The target was the sulfurtransferase TusA from Pseudomonadota: MNIDKELDARGLSCPLPILRTKKILSDMTSGQLLKVVATDSGAPKDMQAFANQTGHELVNHSEANGEYTFVFKKK

The starting binder was this nanobody, numbered sequentially along its chain: EVQLVESGGGLVQPGRSLTLSCAASGSTFGVIGDGWYRQAPGKQRELVAAIIDDYTKYADSVKGRFTISRDNAKNSIYLQMNSLRPEDTALYYCARWYDDDSGLPYWGQGTQVTVSS

This is the structural model for those sequences.
Amino acid sequence: MNIDKELDARGLSCPLPILRTKKILSDMTSGQLLKVVATDSGAPKDMQAFANQTGHELVNHSEANGEYTFVFKKK
Amino acid sequence: EVQLVESGGGLVQPGRSLTLSCAASGSTFGVIGDGWYRQAPGKQRELVAAIIDDYTKYADSVKGRFTISRDNAKNSIYLQMNSLRPEDTALYYCARWYDDDSGLPYWGQGTQVTVSS
Repeated sequence: MNIDKELDARGLSCPLPILRTKKILSDMTSGQLLKVVATDSGAPKDMQAFANQTGHELVNHSEANGEYTFVFKKK
Repeated sequence: EVQLVESGGGLVQPGRSLTLSCAASGSTFGVIGDGWYRQAPGKQRELVAAIIDDYTKYADSVKGRFTISRDNAKNSIYLQMNSLRPEDTALYYCARWYDDDSGLPYWGQGTQVTVSS
């Protein structure tokens, strides 16, 4: 999987992970992949809702050691 | 200079509705999101609602009752509050984030909402 951009959102509280994710995606081309790492406990729910409402695809997400990793595909 | 001025607060009975308005001044260039926070006596300020382009988020306690919206032509942010409850009593603040990576929004002065029977 070729990641085009990465965002470190660890330590950021709602709604900052979403704000930064949206900003980076706005500069990306359709089909490109963005990897986001966050630690906010609400991030999994927020990121899924963000994808659903904006049309960007949440390709996968995972959790390990208190960190959540999300991969978005720009619509 | 960026200024946010809230209005529309007041004293209302449970079950009633209020619309809060936030008039923003200054440039909209670089705005990446807007929100409403509230702070009840003895509690920390909490996010009530955020709007980021097409994405909206609500606190679980207000979901289904409150609606955030934005009118870009009037440079204004709104919070429609329906089915108000005593626990919604708080000072409500408008917040605006710019693209500067600080994580700090600009704040308004707050408008008081009191829900009492």

Nobody measured binding here; every structure and outcome was a computed prediction.

The first step put asparagine in place of Tyr55 on the binder, and predicted affinity fell far below that of the incumbent, our starting design. From CDR2, the tyrosine had rested against four helical residues of the target: Ile18, Ala49, Phe50 and Gln53. With asparagine, the binder could not be placed reliably. Presumably a short polar side chain could not cover that largely nonpolar patch.

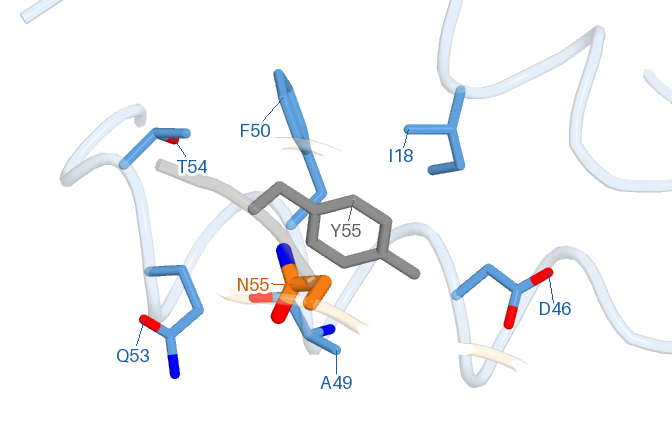
Here is asparagine (orange) in place of binder Tyr55 (gray), with target residues including Ile18, Ala49, Phe50 and Gln53 in blue. Here and below, any dashes link polar atoms that lie close in one sampled model; the text goes by what most predictions agree on, which may be fewer bonds.

Next came leucine in place of Asp101, in the binder's CDR3. The way I read the prediction, it was a non-event for binding, and the incumbent stayed. The aspartate had only grazed the target's Arg20, and leucine did the same. Opposite charges can look important, but this pair apparently contributed little.

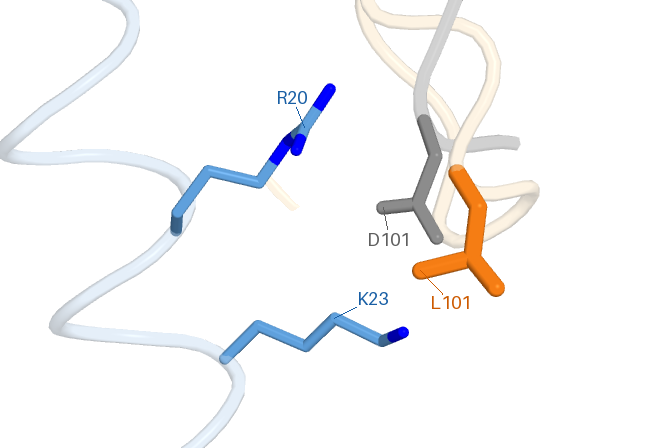
Leucine in place of binder Asp101 is shown with target Arg20 and Lys23.

The binder with valine in place of Ala50 gained predicted affinity and became the incumbent. Both side chains sat in CDR2 against Pro15, in a loop of the target, and valine's two extra carbons may have fitted the proline ring more snugly. Elsewhere, the binder's Val31 picked up a backbone hydrogen bond to target Lys22, so the benefit need not have been purely local.

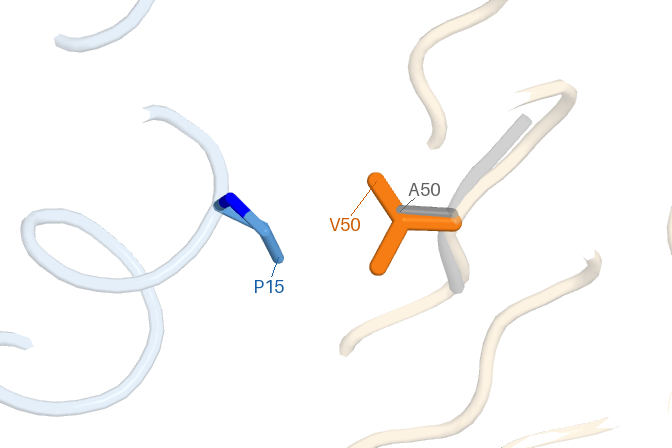
Valine in place of binder Ala50 appears beside target Pro15.

For modelled binding, histidine in place of the binder's Lys57 was detrimental, and it was dropped. This CDR2 lysine had lain against target Cys14 and formed a salt bridge with Asp46. Histidine kept the cysteine contact but offered the aspartate only a hydrogen bond, and the binder's Val31 lost its bond to Lys22. I suspect the shorter, mostly uncharged ring was a poorer partner for a carboxylate.

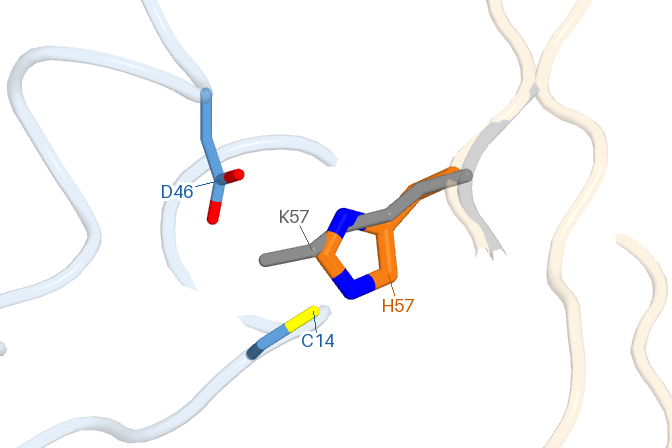
This is histidine in place of binder Lys57, with target Cys14 and Asp46.

Introducing serine in place of the binder's Tyr55 gave a steep decline in predicted binding, so tyrosine stayed. In the incumbent, its ring covered target Ile18, Ala49 and Phe50; with serine, there was no trustworthy arrangement to inspect. A hydroxyl without the ring was apparently no substitute.

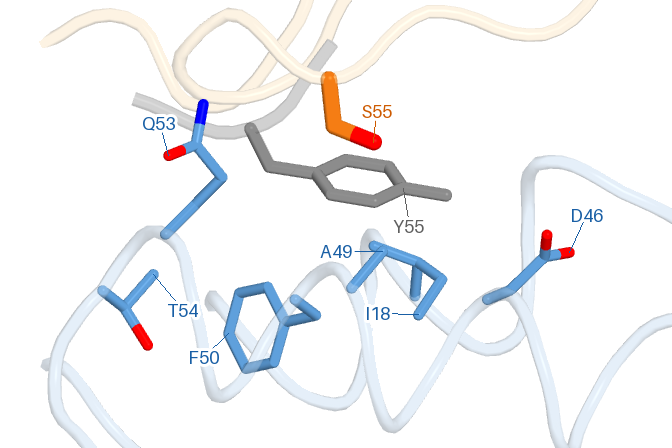
Serine in place of binder Tyr55 is drawn with target Ile18, Ala49, Phe50 and Gln53.

The next step put threonine in place of Asp99 on the binder, and computed affinity decreased relative to the incumbent. This CDR3 aspartate had formed a salt bridge with Lys23, on a target helix, whereas threonine hardly reached the lysine. Losing the charge pair was the likely cost, and aspartate was retained.

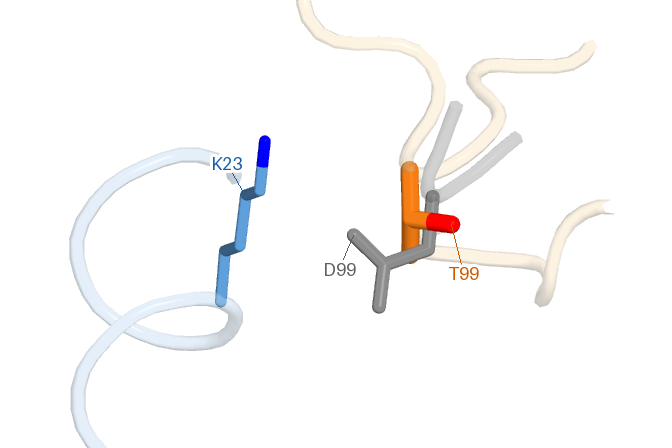
Here is threonine in place of binder Asp99, alongside target Lys23.

Asparagine in place of the binder's Tyr55 then came up again, now with Val50 present. As I read the prediction, it was a loss for binding, and it was not kept. This time there were contacts to examine: asparagine hydrogen-bonded to the backbone of target Ala49 and leaned on Gln53, which also gained a hydrogen bond from the binder's Asp54. Those polar contacts seemingly could not repay the lost packing against Ile18 and Phe50.

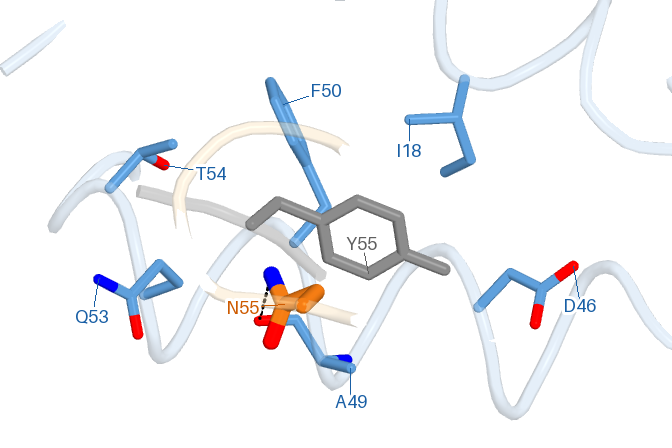
Asparagine in place of binder Tyr55 appears with target Ile18, Ala49, Phe50 and Gln53.

The binder with phenylalanine in place of Tyr55 roughly kept its predicted affinity, without displacing the incumbent. The ring still covered target Ile18, Ala49 and Phe50, and also met Gln53, although two backbone hydrogen bonds from CDR1 to target Lys22 disappeared. Set beside serine and asparagine, this suggested that the ring did the work and the hydroxyl was dispensable.

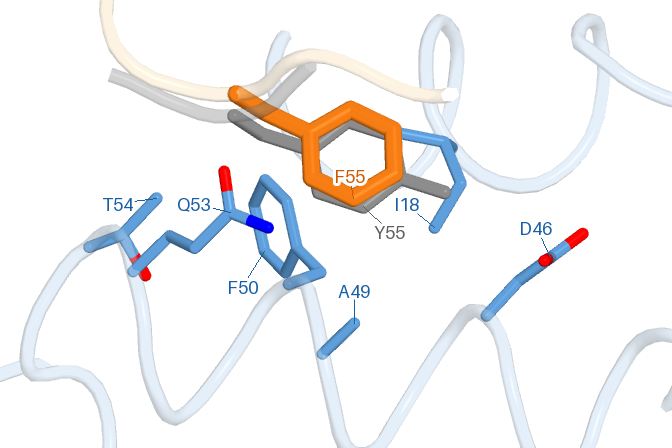
This is phenylalanine in place of binder Tyr55, with target Ile18, Ala49, Phe50 and Gln53.

For predicted binding, tryptophan in place of Asp53, in the binder's CDR2, was neutral, and the incumbent stood. Aspartate had both pressed against target Lys22 and formed a salt bridge with it; tryptophan kept only the packing. Either that bridge was worth little, or contact between the indole and the lysine made up for it.

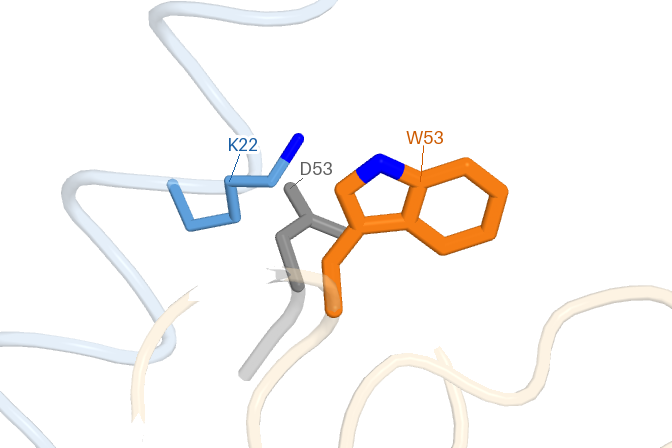
Tryptophan in place of binder Asp53 is shown beside target Lys22.

With leucine in place of Ile32, in the binder's CDR1, what we got was an improvement in modelled binding, and a new incumbent. Both isomers touched target Leu19 and Lys23 and made a backbone hydrogen bond to Lys22. The binder's Asp99 added packing against Lys23, but it had done so in unsuccessful variants too. Perhaps the different branching eased the fit; the contacts did not settle it.

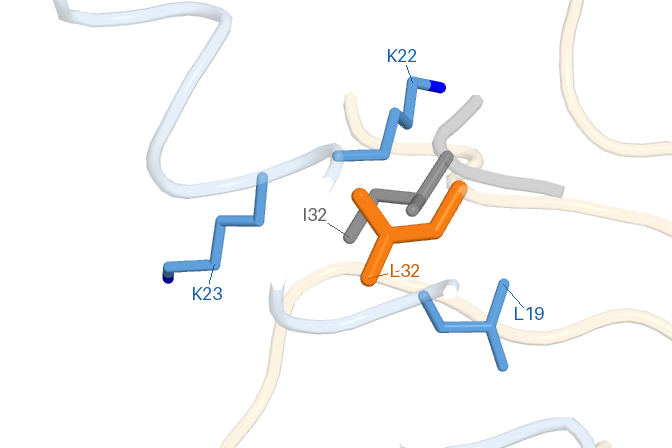
Here is leucine in place of binder Ile32, with target Leu19, Lys22 and Lys23.

The following step put lysine in place of Leu32 on the binder; predicted affinity increased relative to the incumbent, and the mutation was carried forward. Lysine gave up leucine's contacts, merely brushing target Leu19. Instead, the binder's neighbouring Val31 settled against Leu19, Lys22 and Lys23, while its Val50 came away from Pro15 and its Trp97 from Leu19. My inference was that lysine, which is comfortable in water, favored a CDR1 arrangement that presented valine to the helix.

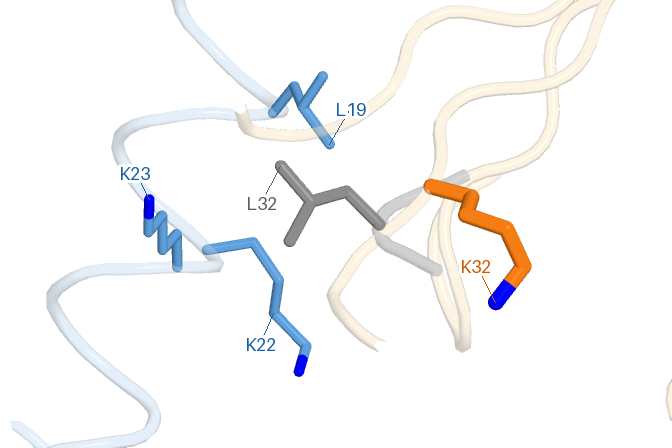
Lysine in place of binder Leu32 is drawn with target Leu19, Lys22 and Lys23.

Then came glycine in place of the binder's Asp53. To my eye, predicted binding was essentially unmoved, and aspartate stayed. Both the salt bridge and the packing with target Lys22 vanished, leaving only a glancing contact. With both tryptophan and glycine tolerated, this side chain seemed to matter little.

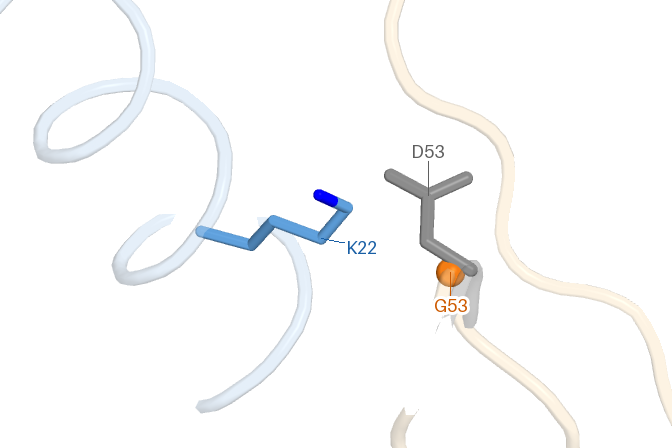
Glycine in place of binder Asp53 appears with target Lys22.

The binder with aspartate in place of Ile52 lost a great deal of predicted affinity and was discarded. This CDR2 isoleucine had nestled against target Ile18, Leu19 and Lys22. Aspartate kept only the lysine, adding a salt bridge, and the binder's Val31 lost its hold on the helix, though Val50 and Trp97 regained their earlier contacts. A charge pair was probably poor compensation for putting a carboxylate beside hydrophobic side chains.

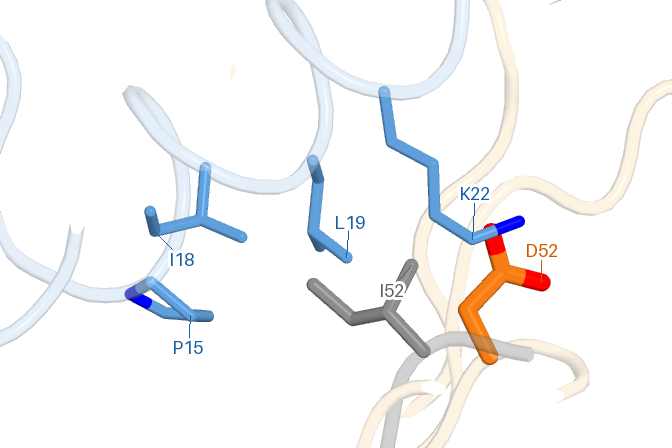
This is aspartate in place of binder Ile52, with target Pro15, Ile18, Leu19 and Lys22.

For computed binding, serine in place of the binder's Asp101 was neutral, leaving the incumbent unchanged. Serine skimmed target Arg20 just as aspartate had. Like leucine earlier, it suggested that this peripheral position did not need a negative charge.

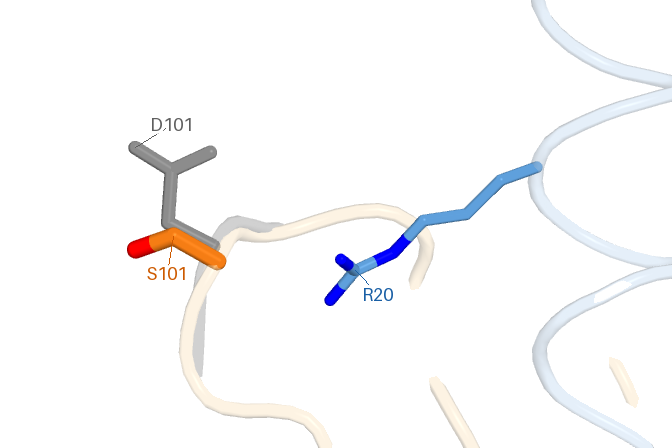
Serine in place of binder Asp101 is shown with target Arg20.

Introducing tryptophan in place of Tyr98, in the binder's CDR3, brought a large decline in predicted binding, so tyrosine remained. It had made only slight contact with target Leu19, and tryptophan made no consistent contact at all. Yet the binder's Val31 lost its packing against Leu19, Lys22 and Lys23, while its Val50 returned to Pro15 and its Trp97 to Leu19. The bulkier ring may have acted indirectly, disturbing the loop arrangement that held Val31 in position.

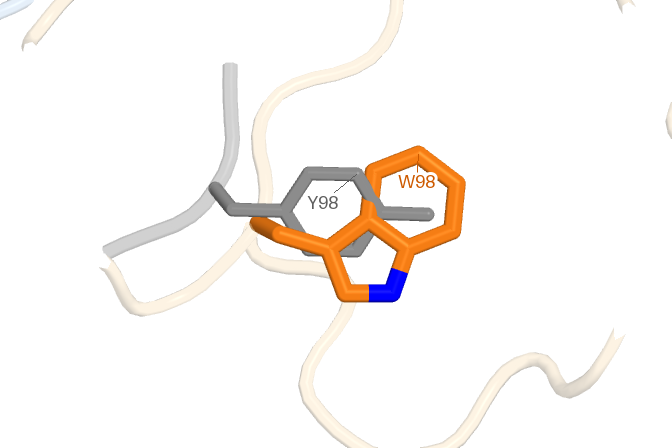
Here is tryptophan in place of binder Tyr98, with no target residue near enough to draw.

Another step put asparagine in place of Asp101 on the binder; modelled affinity decreased, and the incumbent held. Both residues only grazed target Arg20, and the binder's Val50 regained contact with Pro15. The contacts did not explain this loss. Nor could I simply blame the missing charge, since leucine and serine had removed it harmlessly.

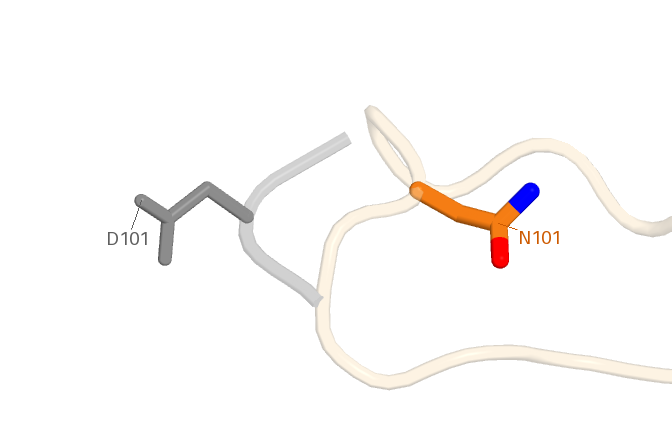
Asparagine in place of binder Asp101 is shown with the old binder laid onto the new pose and no target residue near enough to draw.

Then we had tryptophan in place of the binder's Ile52. The way I read the prediction, it was a heavy loss for binding, and it was not kept. Isoleucine had fitted against target Ile18, Leu19 and Lys22, whereas tryptophan yielded no dependable model of the complex. Being hydrophobic was evidently not enough, and I suspect the indole was too large.

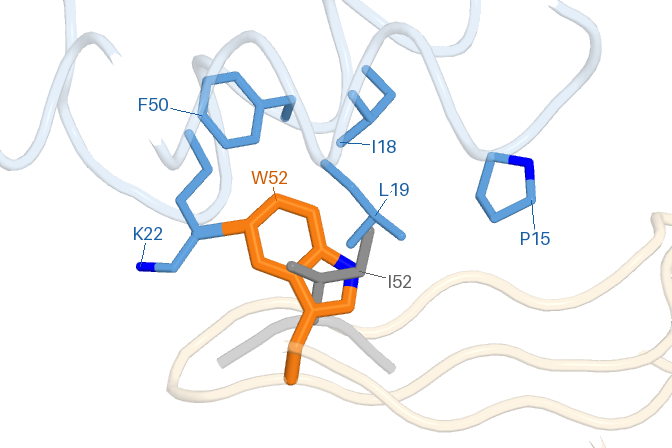
Tryptophan in place of binder Ile52 appears with target Pro15, Ile18, Leu19, Lys22 and Phe50.

The best design overall carried valine in place of Ala50 and, by way of leucine, lysine in place of Ile32. It ranked far above the start, with a confidently predicted interface, and this was its sequence: EVQLVESGGGLVQPGRSLTLSCAASGSTFGVKGDGWYRQAPGKQRELVAVIIDDYTKYADSVKGRFTISRDNAKNSIYLQMNSLRPEDTALYYCARWYDDDSGLPYWGQGTQVTVSS

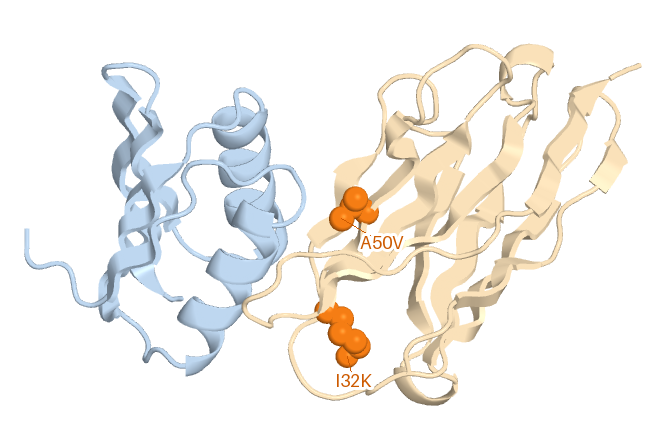
The whole final complex is shown with the target in pale blue, the binder in pale orange and the side chains that differ from the start as orange spheres.

So what did this target want from a binder? Above all, the predictions favored well-fitted nonpolar contact with its helices: an aromatic ring at binder position 55 over target Ile18, Ala49 and Phe50, and isoleucine at 52 against Ile18, Leu19 and Lys22. They preferred lysine at 32, apparently because it let the binder's Val31 do the packing, and valine over alanine at 50, although its proline contact did not persist. The binder's Trp97, never varied, covered target Pro15 and Leu16.

Around that core, they favored lysine at binder position 57, paired with target Asp46, and aspartate at 99 beside Lys23, though that contact ended as packing and a backbone hydrogen bond. Further backbone hydrogen bonds joined binder Thr56 to target Gln53, and binder Asp100 to target Arg20. Binder position 53 accepted both replacements tried, and 101 accepted leucine and serine but not asparagine. What the predictions argued against most strongly was a small polar residue at 55, a negative charge or a bulky ring at 52, and tryptophan at 98, even though that position hardly met the target.